# Interface chemistry of a minibinder against a chagasin domain protein

The target was a bacterial proteinase inhibitor I42 chagasin domain-containing protein.

Target sequence: MDNATHHFEQSHFGTLHEVGLYDEVSIELLEYATAGFRWEITYESPEAVEVIDSEYVPPESDAAGAAGLRRFRLRLVREGHVRLALQMICPFRKDDPPAASGTIELQVRP

Starting minibinder sequence: SNNDLEILKSIKFEHKGKYYQATISFFNGEYLLDVVESDEDGIPTEDSISKAPKKVIGIPDNLEEKAKKALDEQ

In silico complex, binder last:
């Protein structure tokens, strides 16, 4: 009852949000897994974030090439500024730029 | 943006008792072939691993044959 869940998607890249300590964050992003791309999160302050899970939700359509949904679930466990850097990369081509990237910034209040 | 990914063709197929999806995409100025293991409906699993993308000249006439050959060569 005291904690909220905050939902983000790609349209929230580049934005700053005030959130509460021990709130959950859900980030949902389109992912082209069939072309070998995966979203990754980089944490500037990994001690401020507890990773609950990372889940791939298949598309409702079974059409070949359809994007699925990557869902990250996190809990904020330290107050202060938290930057989440997200990139959709191909793990086998580390020298290529990401296919998509962005940040979501959180100000975690007690 | 500079990092446009375009999915051009994707097929589902079975090879040696496993299911796969092969995809031709255009990314970073190149046509690329990727093959990922999937379930019977062609949906990749969390642990599916793409072979390193192979540069191709365009969309192959027989994508399934090219994808099977790529799997056999690894």
């Amino acid at each position: 009852m005291d904690n909220a869940t905050h939902h983000f998607e790609q349209s929230h890249f580049g934005t700053l949000h005030e959130v509460g300590l021990y709130d959950e964050v859900s980030i949902e992003l389109l992912e082209y897994a069939t072309a070998g791309f995966r979203w990754e999160i980089t944490y500037e302050s990994p001690e401020a974030v507890e990773v609950i899970d990372s889940e791939y939700v298949p598309p409702e359509s079974d059409a070949a090439g359809a994007a699925g949904l990557r869902r990250f679930r996190l809990r904020l466990v330290r107050e202060g500024h938290v930057r989440l850097a997200l990139q959709m990369i191909c793990p086998f081509r580390k020298d290529d730029p990401p296919a998509a990237s962005g940040t979501i910034e959180l100000q975690v209040r007690p | 943006s500079n990092n446009d990914l375009e999915i051009l063709k994707s097929i589902k197929f079975e090879h040696k008792g496993k299911y796969y999806q092969a995809t031709i995409s255009f990314f970073n100025g190149e046509y690329l072939l990727d093959v990922v293991e999937s379930d019977e409906d062609g949906i990749p699993t969390e642990d599916s691993i793409s072979k390193a993308p192979k540069k191709v000249i365009g969309i192959p006439d027989n994508l399934e044959e090219k994808a099977k050959k790529a799997l056999d060569e690894q």

All structures and outcomes were computational predictions, and none was measured in a laboratory.

## The binder's strands and amino-terminal loop

Step 1 changed the binder from L to V at position 5, N to W at position 28 and P to F at position 53. The variant showed a predicted loss in affinity against the starting design, which remained the reference, meaning the best design so far and the basis for the next step. Binder L5 had rested against target Y32 and F37, binder N28 against target P97, and binder P53 against target C90, F92 and R93. The variant could not be placed reliably on the target, and no single edit could be blamed.

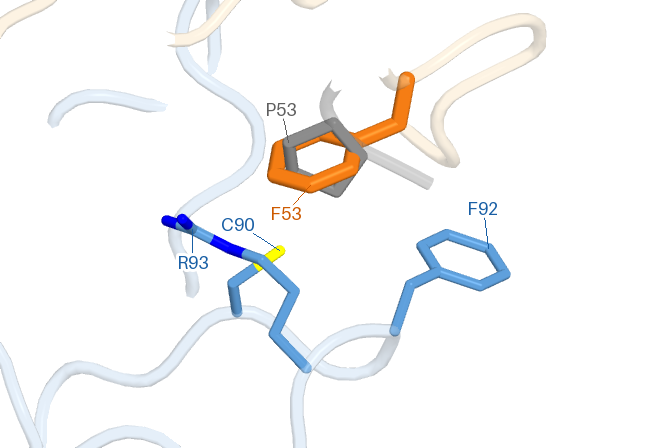
P to F at position 53 near target C90, F92 and R93, with the variant laid onto the earlier pose, the old side chain gray, the new one orange and target residues blue. Here and below, any dashes link polar atoms that lie close in one sampled model; the text goes by what most predictions agree on, which may be fewer bonds.

Step 2, V to A at position 36, appeared inconsequential for predicted binding and was not kept. Both side chains touched target T34 from the third strand, suggesting that a methyl group was enough there. Elsewhere, binder Q21 gained a hydrogen bond to the backbone of target G65, without evident benefit.

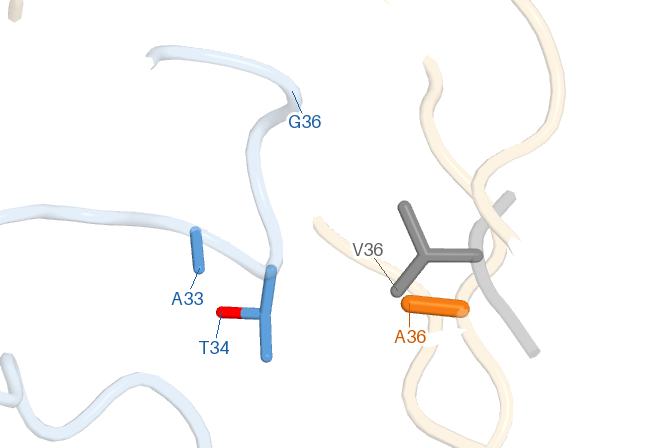
V to A at position 36, with target A33, T34 and G36.

Step 3 changed L to F at position 5, and modelled binding trailed that of the reference. The loop leucine had lain against the rings of target Y32 and F37, whereas the variant had no dependable binding geometry. Phenylalanine is also hydrophobic, so its greater size and rigidity were the likelier problem.

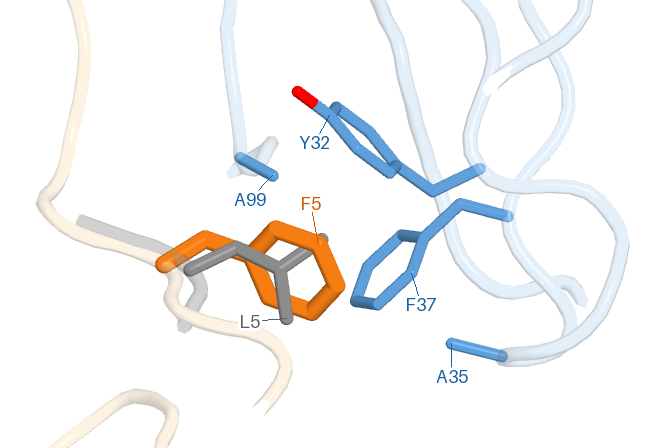
L to F at position 5, with target Y32, A35, F37 and A99.

Step 4, P to S at position 53, boosted predicted affinity and gave a new reference. Proline in the fourth strand had contacted target C90, F92 and R93. Serine stayed against F92 and formed a hydrogen bond with R93. That bond may have helped, as may the removal of proline, which generally suits strands poorly.

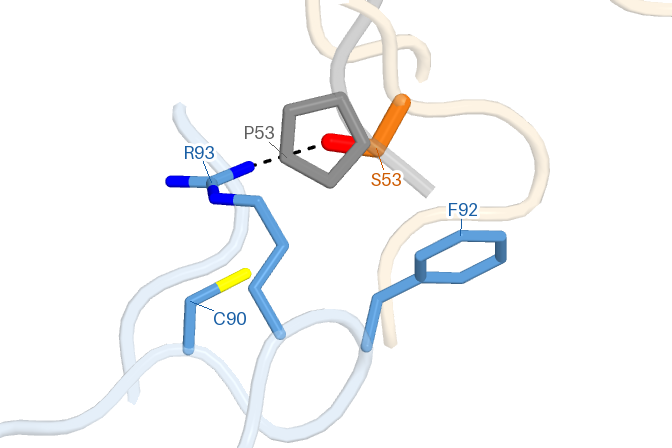
P to S at position 53, with target C90, F92 and R93.

Step 5, T to E at position 45, seemed not to matter for computed binding and was set aside. Both residues only grazed target R38 from a binder loop, so the added negative charge found no salt bridge.

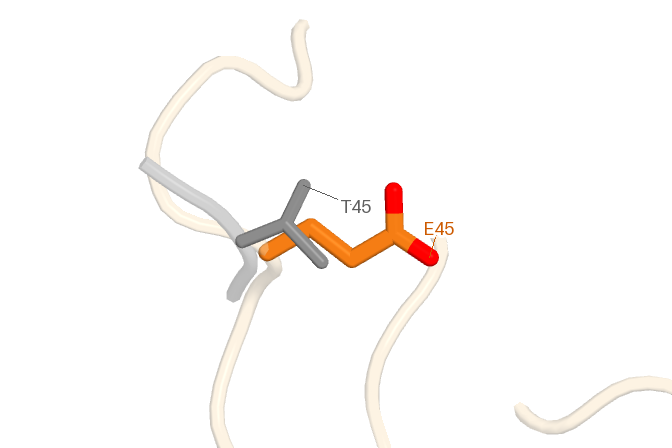
T to E at position 45, with no target residue close enough to draw.

Once I to W at position 7 was introduced in step 6, the predicted interaction weakened sharply. Isoleucine in the first strand had leaned on target Y32, but the tryptophan variant could not be positioned with confidence. The large indole ring probably did not fit beside that tyrosine.

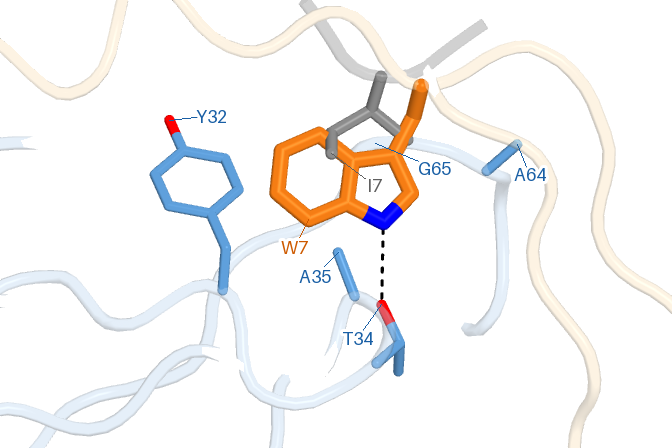
I to W at position 7, with target Y32, T34, A35, A64 and G65.

## Around the target's arginines and its short helix at T34

Step 7, E to R at position 46, produced a large loss in predicted affinity. The loop glutamate had formed a salt bridge with target R70 and a hydrogen bond to the backbone of target Y56. Arginine made no lasting contact, and the binder sat differently on the target. Reversing the charge plausibly turned attraction to R70 into repulsion.

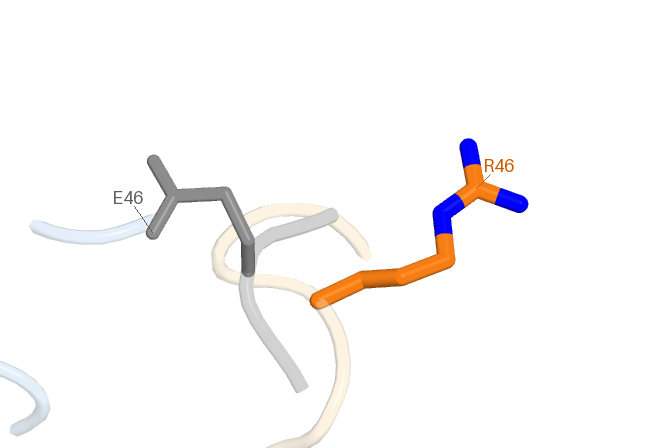
E to R at position 46, with the old binder laid onto the new pose and no target residue close enough to draw.

Step 8 combined N to Y at position 2, T to F at position 23 and N to V at position 28, which together appeared highly detrimental to modelled binding. In the second strand, binder T23 had hydrogen-bonded to the backbone of target T34 and touched target A35. In the loops, binder N2 had skimmed target A99 and A100, and binder N28 had met target P97. No trustworthy complex emerged for the variant. Phenylalanine lacks threonine's hydrogen-bonding hydroxyl, but its share of the loss was not isolated.

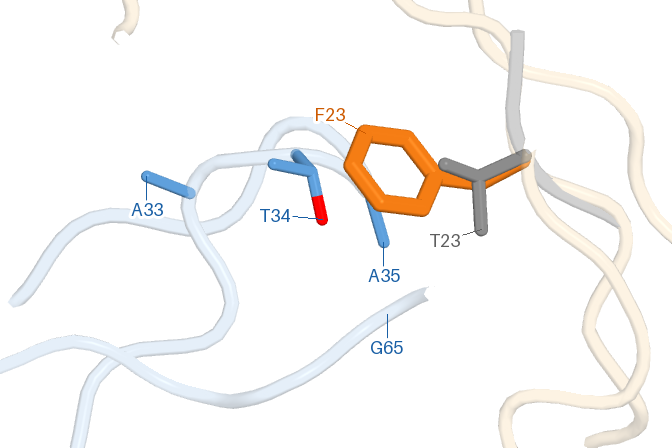
T to F at position 23, with the variant laid onto the earlier pose beside target A33, T34, A35 and G65.

Step 9 changed L to E at position 32, and predicted binding fell behind that of the reference. Leucine in the third strand had only brushed target R93. Glutamate lay against it and formed a salt bridge, but also approached the negatively charged target D96. Binder S53 lost its hydrogen bond to R93, while binder S25 and N28 gained bonds to R93 and D96, respectively. Repulsion from D96 may have outweighed the new attractions.

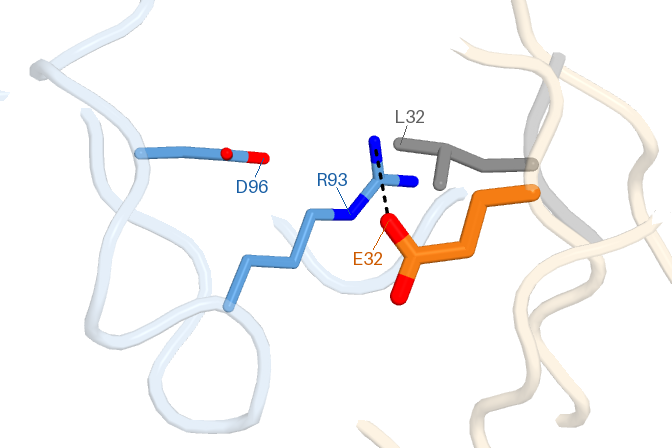
L to E at position 32, with target R93 and D96.

Step 10 introduced D to N at position 34, S to V at position 48 and I to K at position 57. Together they raised predicted affinity, and all three entered the reference. In the third strand, binder D34 had touched target A35 and formed a salt bridge with target R93. Asparagine gave up that bridge, hydrogen-bonded to the backbone of target T34 and contacted target A35 and G36. At loop position 48, valine preserved the bond from the binder's backbone to target R38 and added contacts with target A33, T34 and Y56. Position 57 had no stable contact before or after, and binder S53 lost its bond to R93. A closer fit around the short helix could explain the gain, although no edit was tested alone.

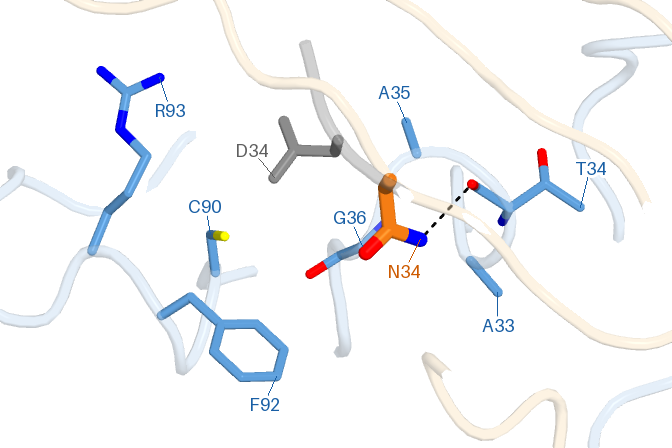
D to N at position 34, with target A33, T34, A35, G36, C90, F92 and R93.

Step 11, N to S at position 62, seemed to make no difference to predicted binding and was not retained. Neither residue engaged the target steadily from this binder loop, and the contacts that shifted elsewhere had no apparent net effect.

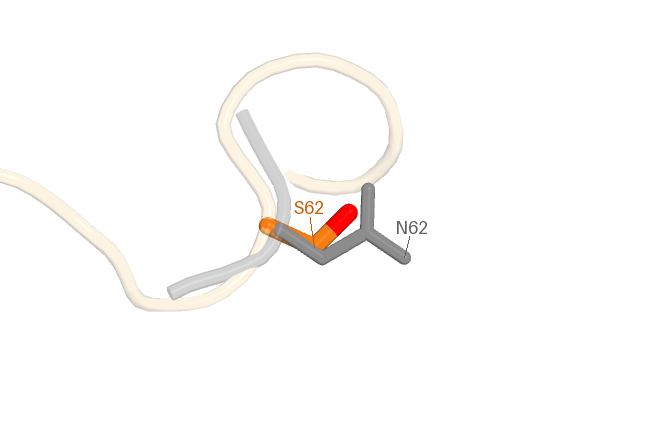
N to S at position 62, with no target residue close enough to draw.

With E to D at position 30 in step 12, the modelled interaction strengthened, and the variant became the reference. Both acids formed a salt bridge from the third strand to target R93, but aspartate also nestled against the arginine. Its shorter, less flexible side chain may have held the pair together more snugly.

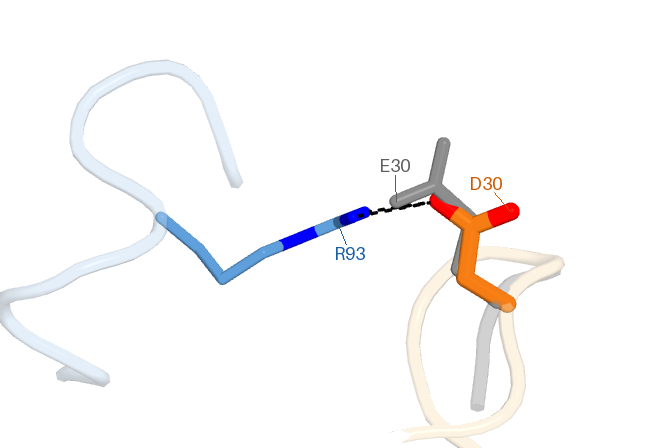
E to D at position 30, with target R93.

Step 13, E to Q at position 46, gave a loss in computed affinity. In this reference the glutamate made only glancing contact with target Y56. Glutamine made no steady contact, and the binder's placement changed. So faint a contact did not explain the loss, but both replacements tried here removed a negative charge, which may have helped to orient the binder.

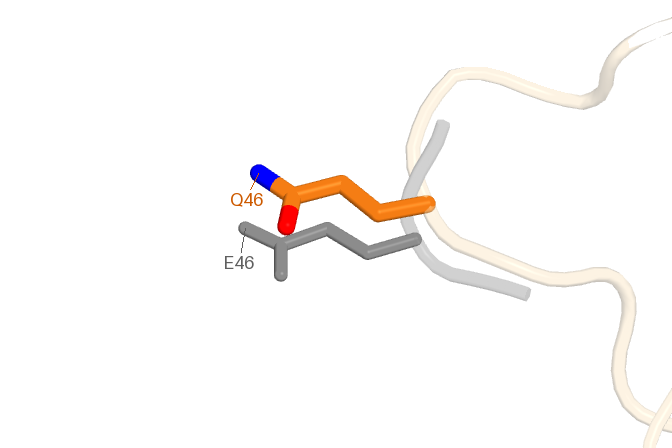
E to Q at position 46, with the old binder laid onto the new pose and no target residue close enough to draw.

## The surface around target F37 and F92

Step 14 combined F to V at position 27, V to Q at position 48 and K to Q at position 55, and appeared severely detrimental to predicted binding. In the second strand, binder V27 still reached target F37 and A99 but lost phenylalanine's contact with target D96. Binder Q48 kept valine's contacts with target A33, R38 and Y56, while position 55, in the fourth strand, stayed at the fringe of the interface. Farther away, binder K12 lost its salt bridge to target D62, and binder N3 its bond to the backbone of target P98. The effects of the three edits could not be separated.

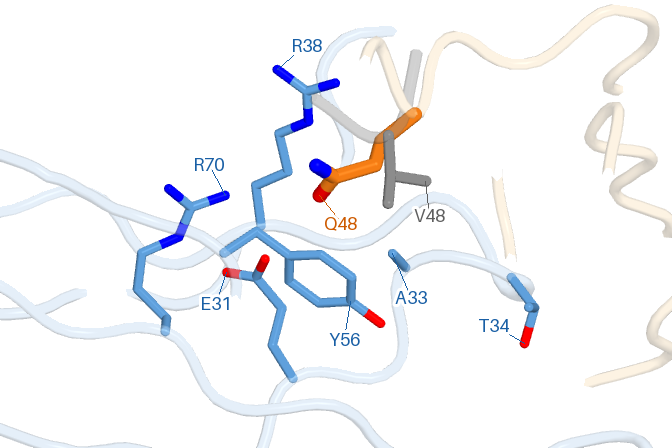
V to Q at position 48, with target E31, A33, T34, R38, Y56 and R70.

Step 15 changed N to L at position 34, D to E at position 41 and I to L at position 43, and expected binding fell far below that of the reference. Binder L34 touched target T34, A35, G36 and F92 but lacked asparagine's hydrogen bond to the T34 backbone. In the loop, binder I43 had rested on target P58 and D62, whereas leucine merely skimmed target P58, P59 and S61. Position 41 lost a faint contact with target D62. Either the missing bond or the looser loop could have contributed.

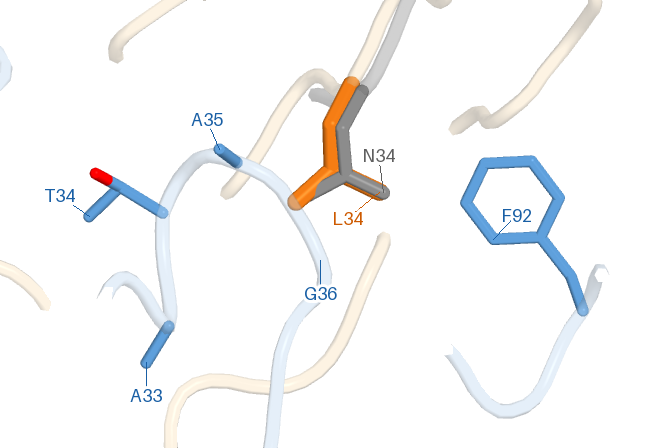
N to L at position 34, with target A33, T34, A35, G36 and F92.

Step 16, S to I at position 53, left predicted affinity about the same, and serine was retained. Both residues touched target F92, and serine's bond to target R93 had already disappeared. The hydroxyl therefore seemed dispensable by this stage, and the gain in step 4 may have owed more to removing proline.

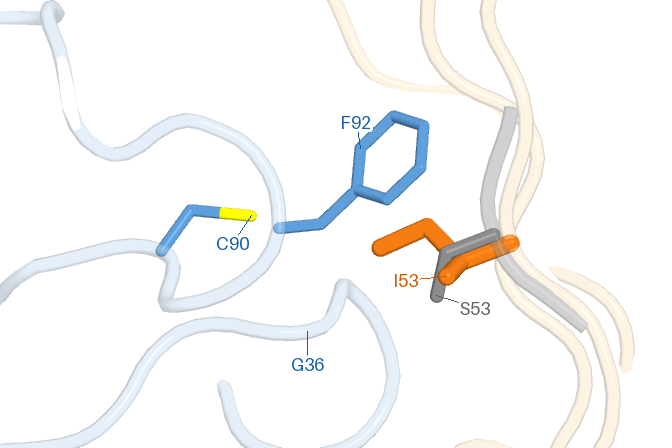
S to I at position 53, with target G36, C90 and F92.

Step 17, F to L at position 27, seemed to hurt modelled binding badly. Like valine before it, leucine kept contact with target F37 and A99 but not target D96. Binder N28 also lost its hydrogen bond to D96, binder S1 its backbone pairing with target S101, and binder K12 its salt bridge to target D62. The aromatic ring may have seated the binder in a way that smaller hydrophobic side chains could not.

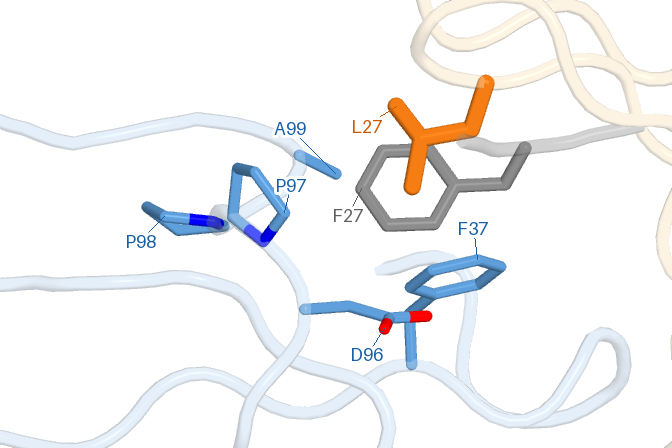
F to L at position 27, with target F37, D96, P97, P98 and A99.

Once L to E at position 5 was introduced in step 18, the predicted interaction weakened greatly. Leucine had sat among target Y32, F37 and A99, and the variant had no reliable placement. The cost of burying a charge against this largely nonpolar patch was a likely cause.

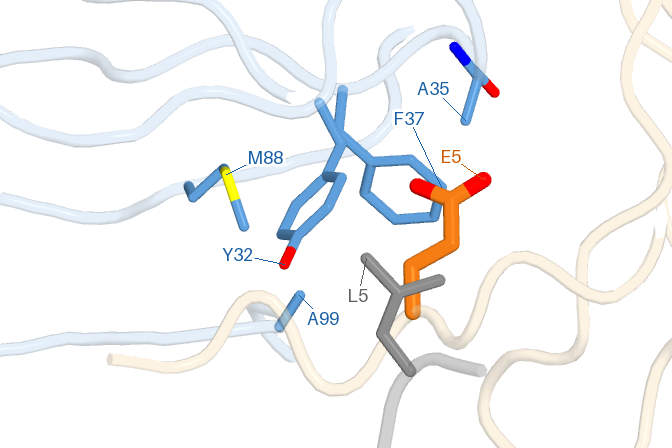
L to E at position 5, with the variant laid onto the earlier pose beside target Y32, A35, F37, M88 and A99.

## The interface as a whole

The best design was the reference established in step 12. It carried E to D at position 30, D to N at position 34, S to V at position 48, P to S at position 53 and I to K at position 57. Its complex was modelled with confidence, and it was predicted to bind far better than the starting design.

Final sequence: SNNDLEILKSIKFEHKGKYYQATISFFNGDYLLNVVESDEDGIPTEDVISKASKKVKGIPDNLEEKAKKALDEQ

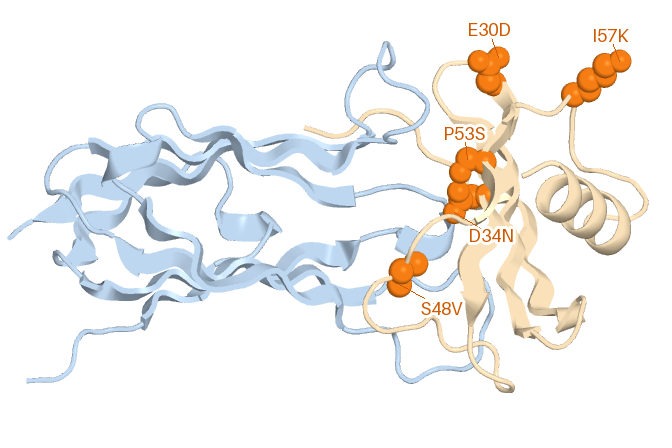
The whole final complex, with the target pale blue, the binder pale orange and the side chains that differ from the start as orange spheres.

The predictions favored a closely fitted hydrophobic group on the binder: L5 and I7 against target Y32, and L5 and the aromatic F27 against target F37 and A99. They also favored a short acid at position 30 for target R93, and a negative charge at position 46. Around the target's short helix, they preferred the binder's small T23, hydrogen-bonding N34 and nonpolar V48, with I43 against target P58, although this evidence came only from combined edits. Position 53 accepted serine or isoleucine beside target F92, and positions 36, 45 and 62 tolerated the one replacement tried at each.

The predictions disfavored larger rings at positions 5 and 7, an acid at position 5, smaller aliphatic side chains at position 27, removal of the acid at position 46 and proline at position 53. They also disfavored glutamate at position 32, where a salt bridge to target R93 brought a like charge close to target D96.